Designing a minibinder against a Burkholderiales DUF1566 domain-containing protein

The surface that the binder covers on this DUF1566 domain-containing protein from Burkholderiales is a patch of strands and flanking loops. It is rich in tyrosines, whose rings offer packing and whose hydroxyls offer hydrogen bonds, and it also presents a valine, exposed backbone and a few charged side chains.

Target sequence: MTEEAIVAQGAPEAKAQFLAQILREGELYAGLLLGKNGAPDIHLVLLPAKAEKLTWDQAKKFAADAGGELPTRREQSLLFANLKDEFEPYWHWSGEQHASYPSNAWGQYFYDGDQVYSHKSNEGRVRVVRRLIIQ

Starting binder, 89 residues: MTLDEKRKQFRRVAEEYKAALDALKATAGTQSEEYEQAADLSENFSRVLQHMMRDAKRDFGKEGTEVLVKEIIAVGIVGKDAEAIKQGL

The binder's second helix does most of the covering, running from target Y101 and Y117, across V116 and D114, to Y109, Y111 and Y90. Its first helix reaches target K53 and the loop residues N122 and E123. All structures here are computer models, and every effect on binding is predicted from them rather than measured. Each design makes one substitution in the template, the best design so far, and is compared with it.

1. E36L replaces a glutamate on the binder's second helix that has no lasting contact with the target. The substitution is predicted to be helpful, and this design becomes the template. The leucine makes no lasting contact either, so the interface does not explain the gain. One possibility is that leucine, a good helix former, steadies the helix that carries most of the binding residues.

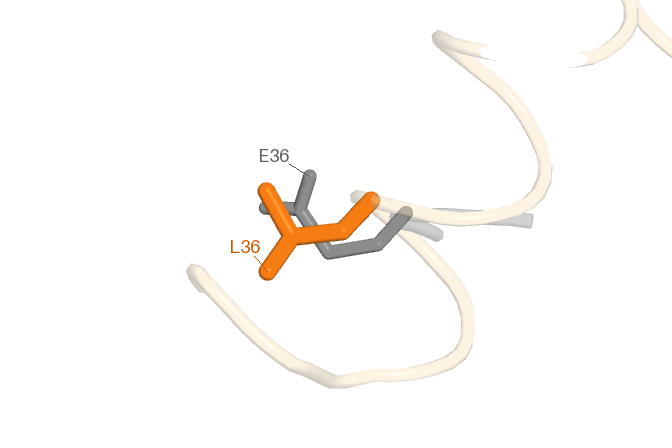
E36L, with no target residue near enough to draw; close-ups show the old side chain in gray, the new one in orange and target residues in blue. In every panel, a dashed line is a polar contact in that particular model; only those that persist from model to model count as bonds in the text.

2. Q9N shortens a first-helix glutamine that only grazes target N122 and E123 in this template. The change is predicted to be very harmful. The binder can no longer be placed on the target with confidence, so there are no new contacts to interpret. Asparagine keeps the amide but has one methylene less, which suggests that reach, or glutamine's greater comfort in a helix, matters here.

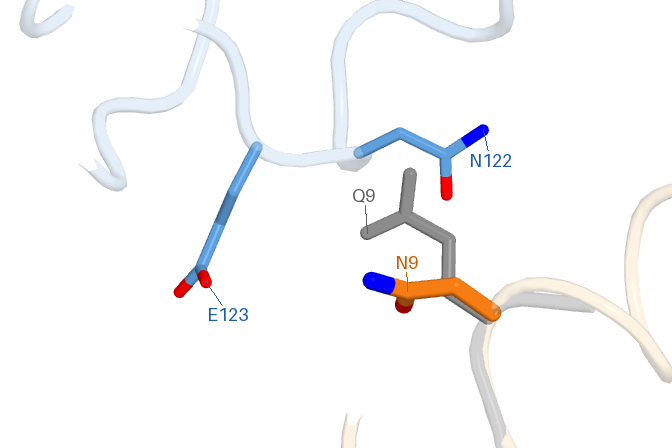
Q9N overlaid on the template's pose, with target N122 and E123.

3. V48A trims a second-helix valine that rests against V116, on a target strand. This is predicted to do serious harm. Alanine keeps no stable contact with the target. The two valines probably shield each other from water, and a lone methyl group seems too small to bridge the gap.

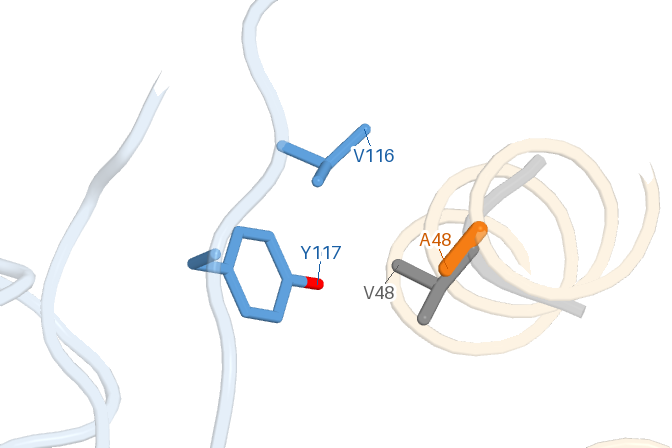
V48A beside target V116 and Y117.

4. R54H exchanges a second-helix arginine that has no settled partner on the target in this template. The prediction is that it helps, so the template now carries both E36L and R54H. The histidine hydrogen-bonds to target Y109 and lies against Y111. A compact polar ring may suit these neighboring tyrosines better than a long, flexible side chain, since it can both pack and bond while giving up little freedom of movement.

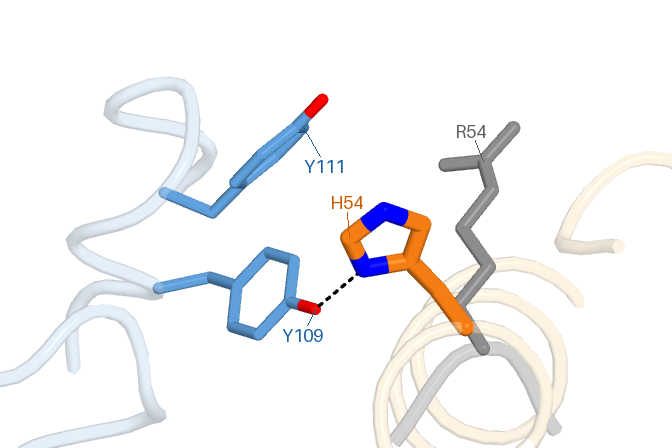
R54H with target Y109 and Y111.

5. Q9N is now made in the updated template, where binder Q9 hydrogen-bonds to the backbone of target E123. Once again it is predicted to be strongly harmful, and no reliable pose emerges. A backbone partner has little freedom to move toward a shorter side chain, which supports the idea that glutamine's length is useful.

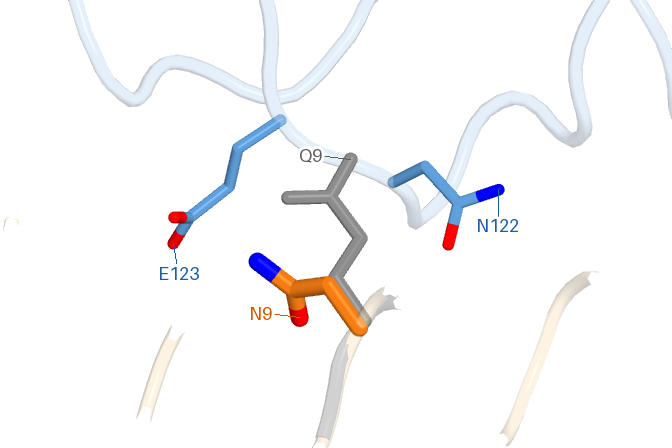
Q9N superimposed on the template's pose, near target N122 and E123.

6. E5D shortens the first-helix glutamate that forms a salt bridge with target K53. It is predicted to be harmless but brings no gain, so the template keeps E5. Aspartate makes the same salt bridge. The long, flexible lysine can presumably adjust to an acid of either length.

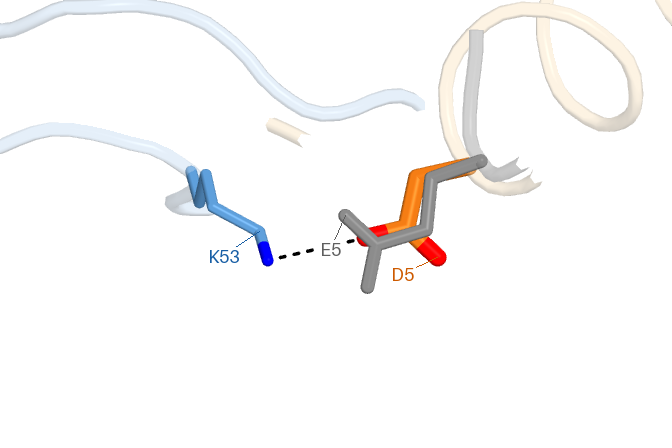
E5D and target K53.

7. D55A removes the carboxylate from a second-helix residue that sits against target Y90 and Y109 and hydrogen-bonds to Y109. The predicted effect is severely harmful. Alanine still touches Y90 but loses Y109. Binder H54 and the backbone of binder H51 also lose their hydrogen bonds to that tyrosine, and H51 comes away from target V116. The aspartate therefore appears to organize a network, perhaps by holding Y109 where its neighbors can reach it.

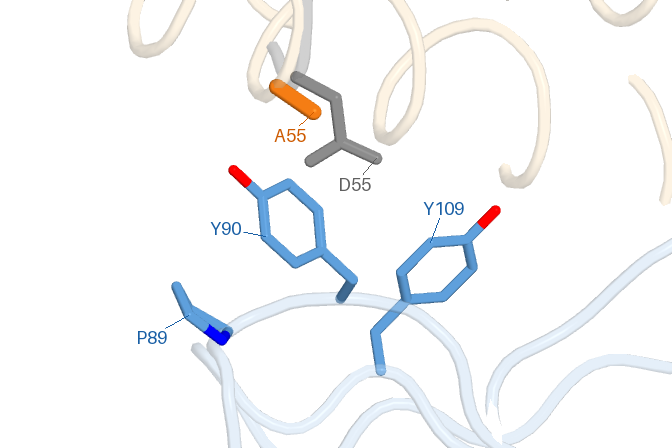
D55A among target P89, Y90 and Y109.

8. E16Q neutralizes a first-helix glutamate that merely brushes target H119 and N122. It is predicted to be very harmful. The glutamine has no persistent contact. Elsewhere, binder H51 gains packing and a hydrogen bond with target Y111 but leaves V116, while the backbones of binder D40 and H51 lose their bonds to target Y117 and Y109, respectively. The negative charge may influence how the binder sits, but the local contacts do not account for so large an effect.

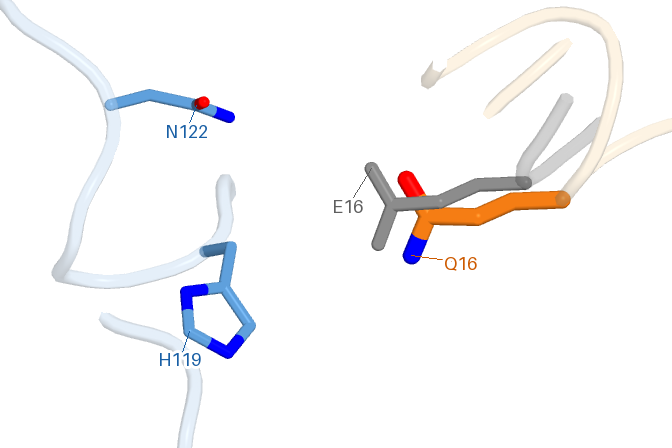
E16Q near target H119 and N122.

9. R58K alters a second-helix arginine that hydrogen-bonds to the backbone of target P89 and leans on Y90. This substitution is predicted to be harmful. Lysine preserves both interactions as well as the positive charge, so the contacts leave the loss unexplained.

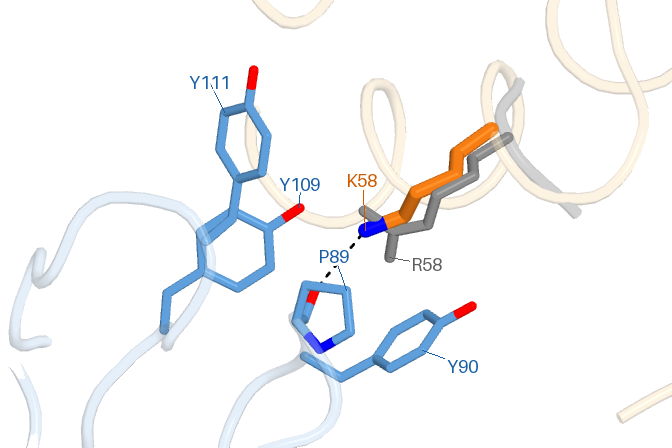
R58K with target P89, Y90, Y109 and Y111.

10. Q37F puts an aromatic ring in place of a second-helix glutamine that packs against target Y101. Considerable harm is predicted. The binder adopts a different pose, with F37 against target K15, Y29, L32 and H43. A large exposed hydrophobic group may favor a competing patch, and contacts gained there need not make up for leaving the original arrangement.

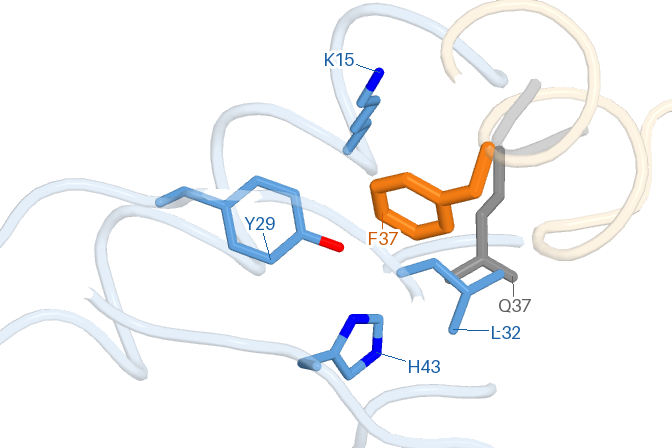
Q37F with target K15, Y29, L32 and H43, the template binder overlaid on the variant's pose.

11. E5Q keeps the length of binder E5, the salt-bridge partner of target K53, and removes its charge. The result is predicted to be highly harmful. Glutamine holds no regular contact with the target. Binder R58 gains a hydrogen bond to target Y90, but the backbones of binder D40 and H51 lose theirs to target Y117 and Y109, and H51 parts from target V116. Set beside E5D, this suggests that charge matters more than length at this position.

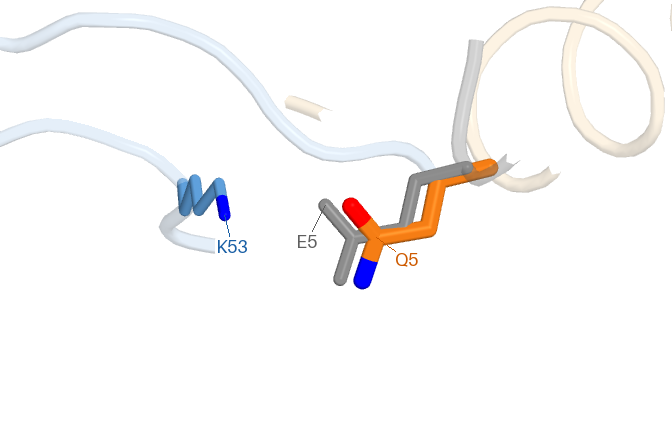
E5Q and target K53.

12. E5M replaces the same partner of target K53 with a flexible, nonpolar side chain. This too is predicted to be very harmful. Methionine finds no steady partner, and the hydrogen bond from the backbone of binder H51 to target Y109 disappears. Both acids serve here and neither neutral residue does, which points to the salt bridge as the important feature.

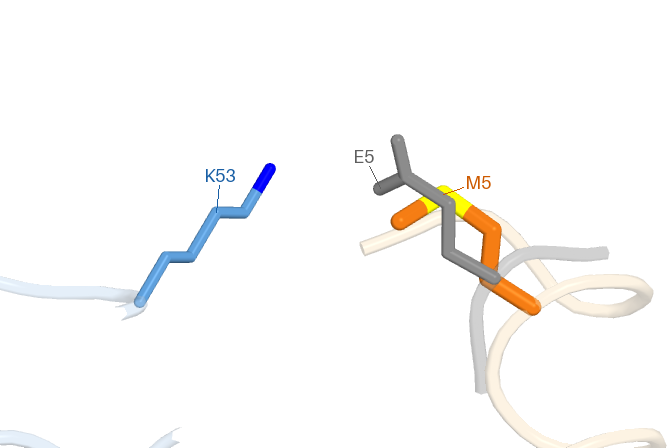
E5M and target K53.

13. N44D turns an amide into an acid on the second helix, where the asparagine lies against target V116 and Y117 and hydrogen-bonds to the Y117 backbone. It is predicted to be severely harmful, and the binder's placement becomes uncertain. Aspartate has nearly the same shape, but its charged side chain cannot donate a hydrogen bond and is costly to shield from water. Either property could be unfavorable so close to a target strand.

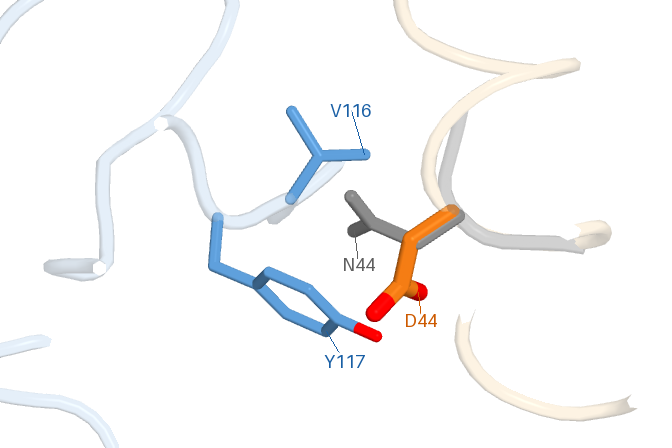
N44D overlaid on the template's pose, with target V116 and Y117.

14. D40K reverses the charge of a second-helix aspartate that hydrogen-bonds to target Y101 and Y117, and whose backbone also bonds to Y117. The prediction is one of major harm. The pose shifts, and lysine establishes no lasting contact. A short carboxylate can accept hydrogen bonds from tyrosine hydroxyls, whereas a charged lysine can only donate and is much longer, so the substitution probably removes an anchor.

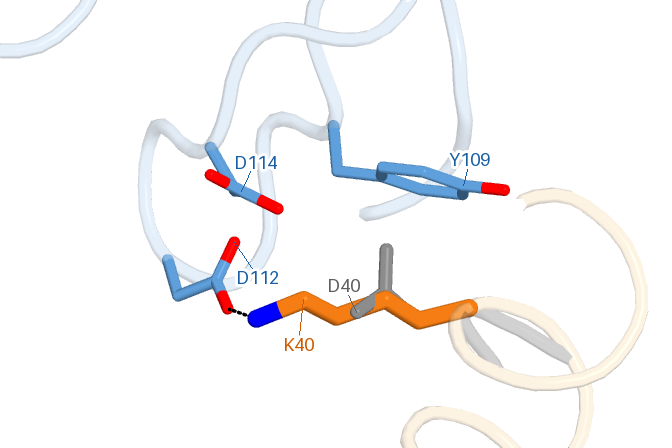
D40K with target Y109, D112 and D114, the template binder overlaid on the variant's pose.

15. V13T swaps a methyl for a hydroxyl on a first-helix valine that lightly touches target N122. The change is predicted to be neutral and is not carried forward. Threonine makes the same glancing contact, probably because it is similar in shape and lies at the rim of the interface.

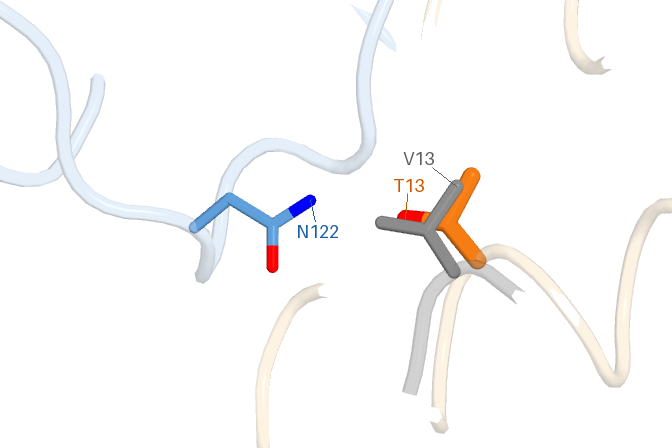
V13T near target N122.

16. H51I replaces a second-helix histidine that packs against target Y109, D114 and V116, hydrogen-bonding to D114 and, through its own backbone, to Y109. It is predicted to be harmless, with no advantage, and H51 stays in the template. Isoleucine still packs against Y109 and V116 but makes neither bond. Binder R47 gains a salt bridge with target D112 and loses its bond to the backbone of target Q115. The retained packing, perhaps aided by the new charge pair, seems to compensate.

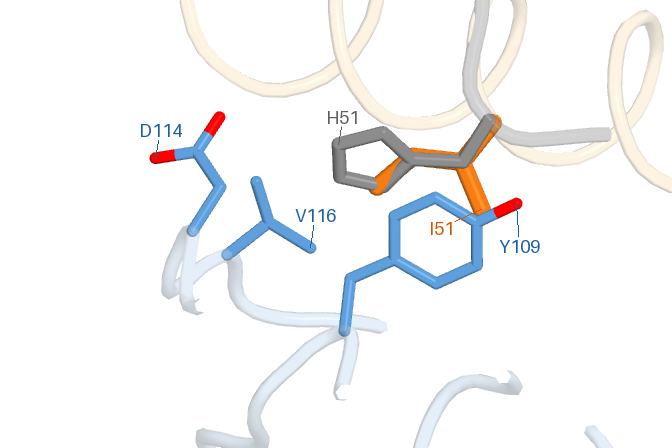
H51I among target Y109, D114 and V116.

17. R58W places a bulky ring where the binder's arginine meets the backbone of target P89 and rests on Y90. The predicted effect is neither helpful nor harmful, and the template is unchanged. Tryptophan has no consistent contact with the target. Since lysine keeps the contacts and fares worse, while tryptophan loses them at no apparent cost, these contacts do not explain the preferences at this position.

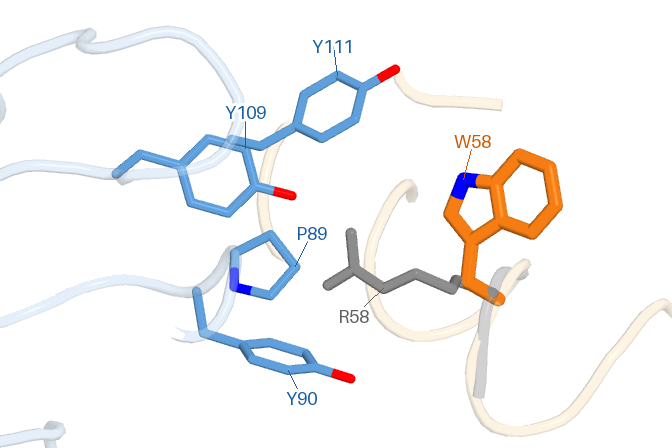
R58W with target P89, Y90, Y109 and Y111.

The best design overall is design 4, which carries E36L and R54H. It is predicted to be a large improvement on the starting binder, and its interface is modelled with confidence.

Final binder: MTLDEKRKQFRRVAEEYKAALDALKATAGTQSEEYLQAADLSENFSRVLQHMMHDAKRDFGKEGTEVLVKEIIAVGIVGKDAEAIKQGL

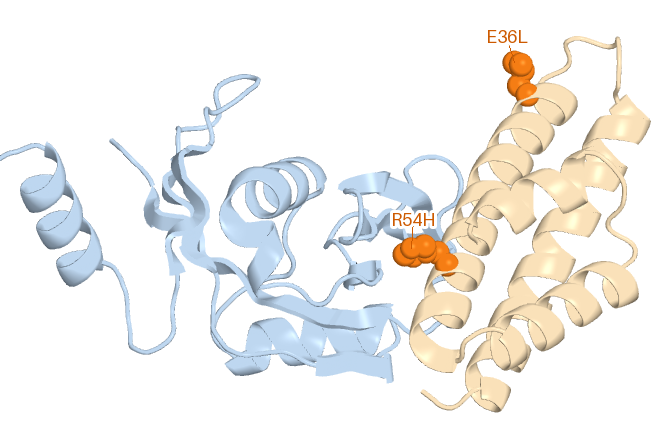
The whole final complex, with the target in pale blue, the binder in pale orange and the side chains that differ from the start as orange spheres.

Against this target, the predictions favor a helix that meets the tyrosines with short polar side chains and covers the valine with a hydrophobic one. Binder D40 bonds to target Y101 and Y117, the neutral amide of binder N44 meets the strand backbone, and binder V48 covers target V116. Binder D55 and H54 converge on target Y109. Binder L41, F45, R47 and D59 also make contacts but remain untested. On the first helix, the predictions favor an acid of either length at position 5, opposite target K53, together with glutamine at 9 and glutamate at 16. Leucine is preferred to glutamate at binder position 36, despite having no steady target contact.

The models leave room in the binder for threonine at 13, isoleucine at 51 and tryptophan, though not lysine, at 58. They argue against neutralizing E5 or E16, shortening Q9, cutting V48 or D55 back to alanine, and placing an acid at 44, lysine at 40 or phenylalanine at 37.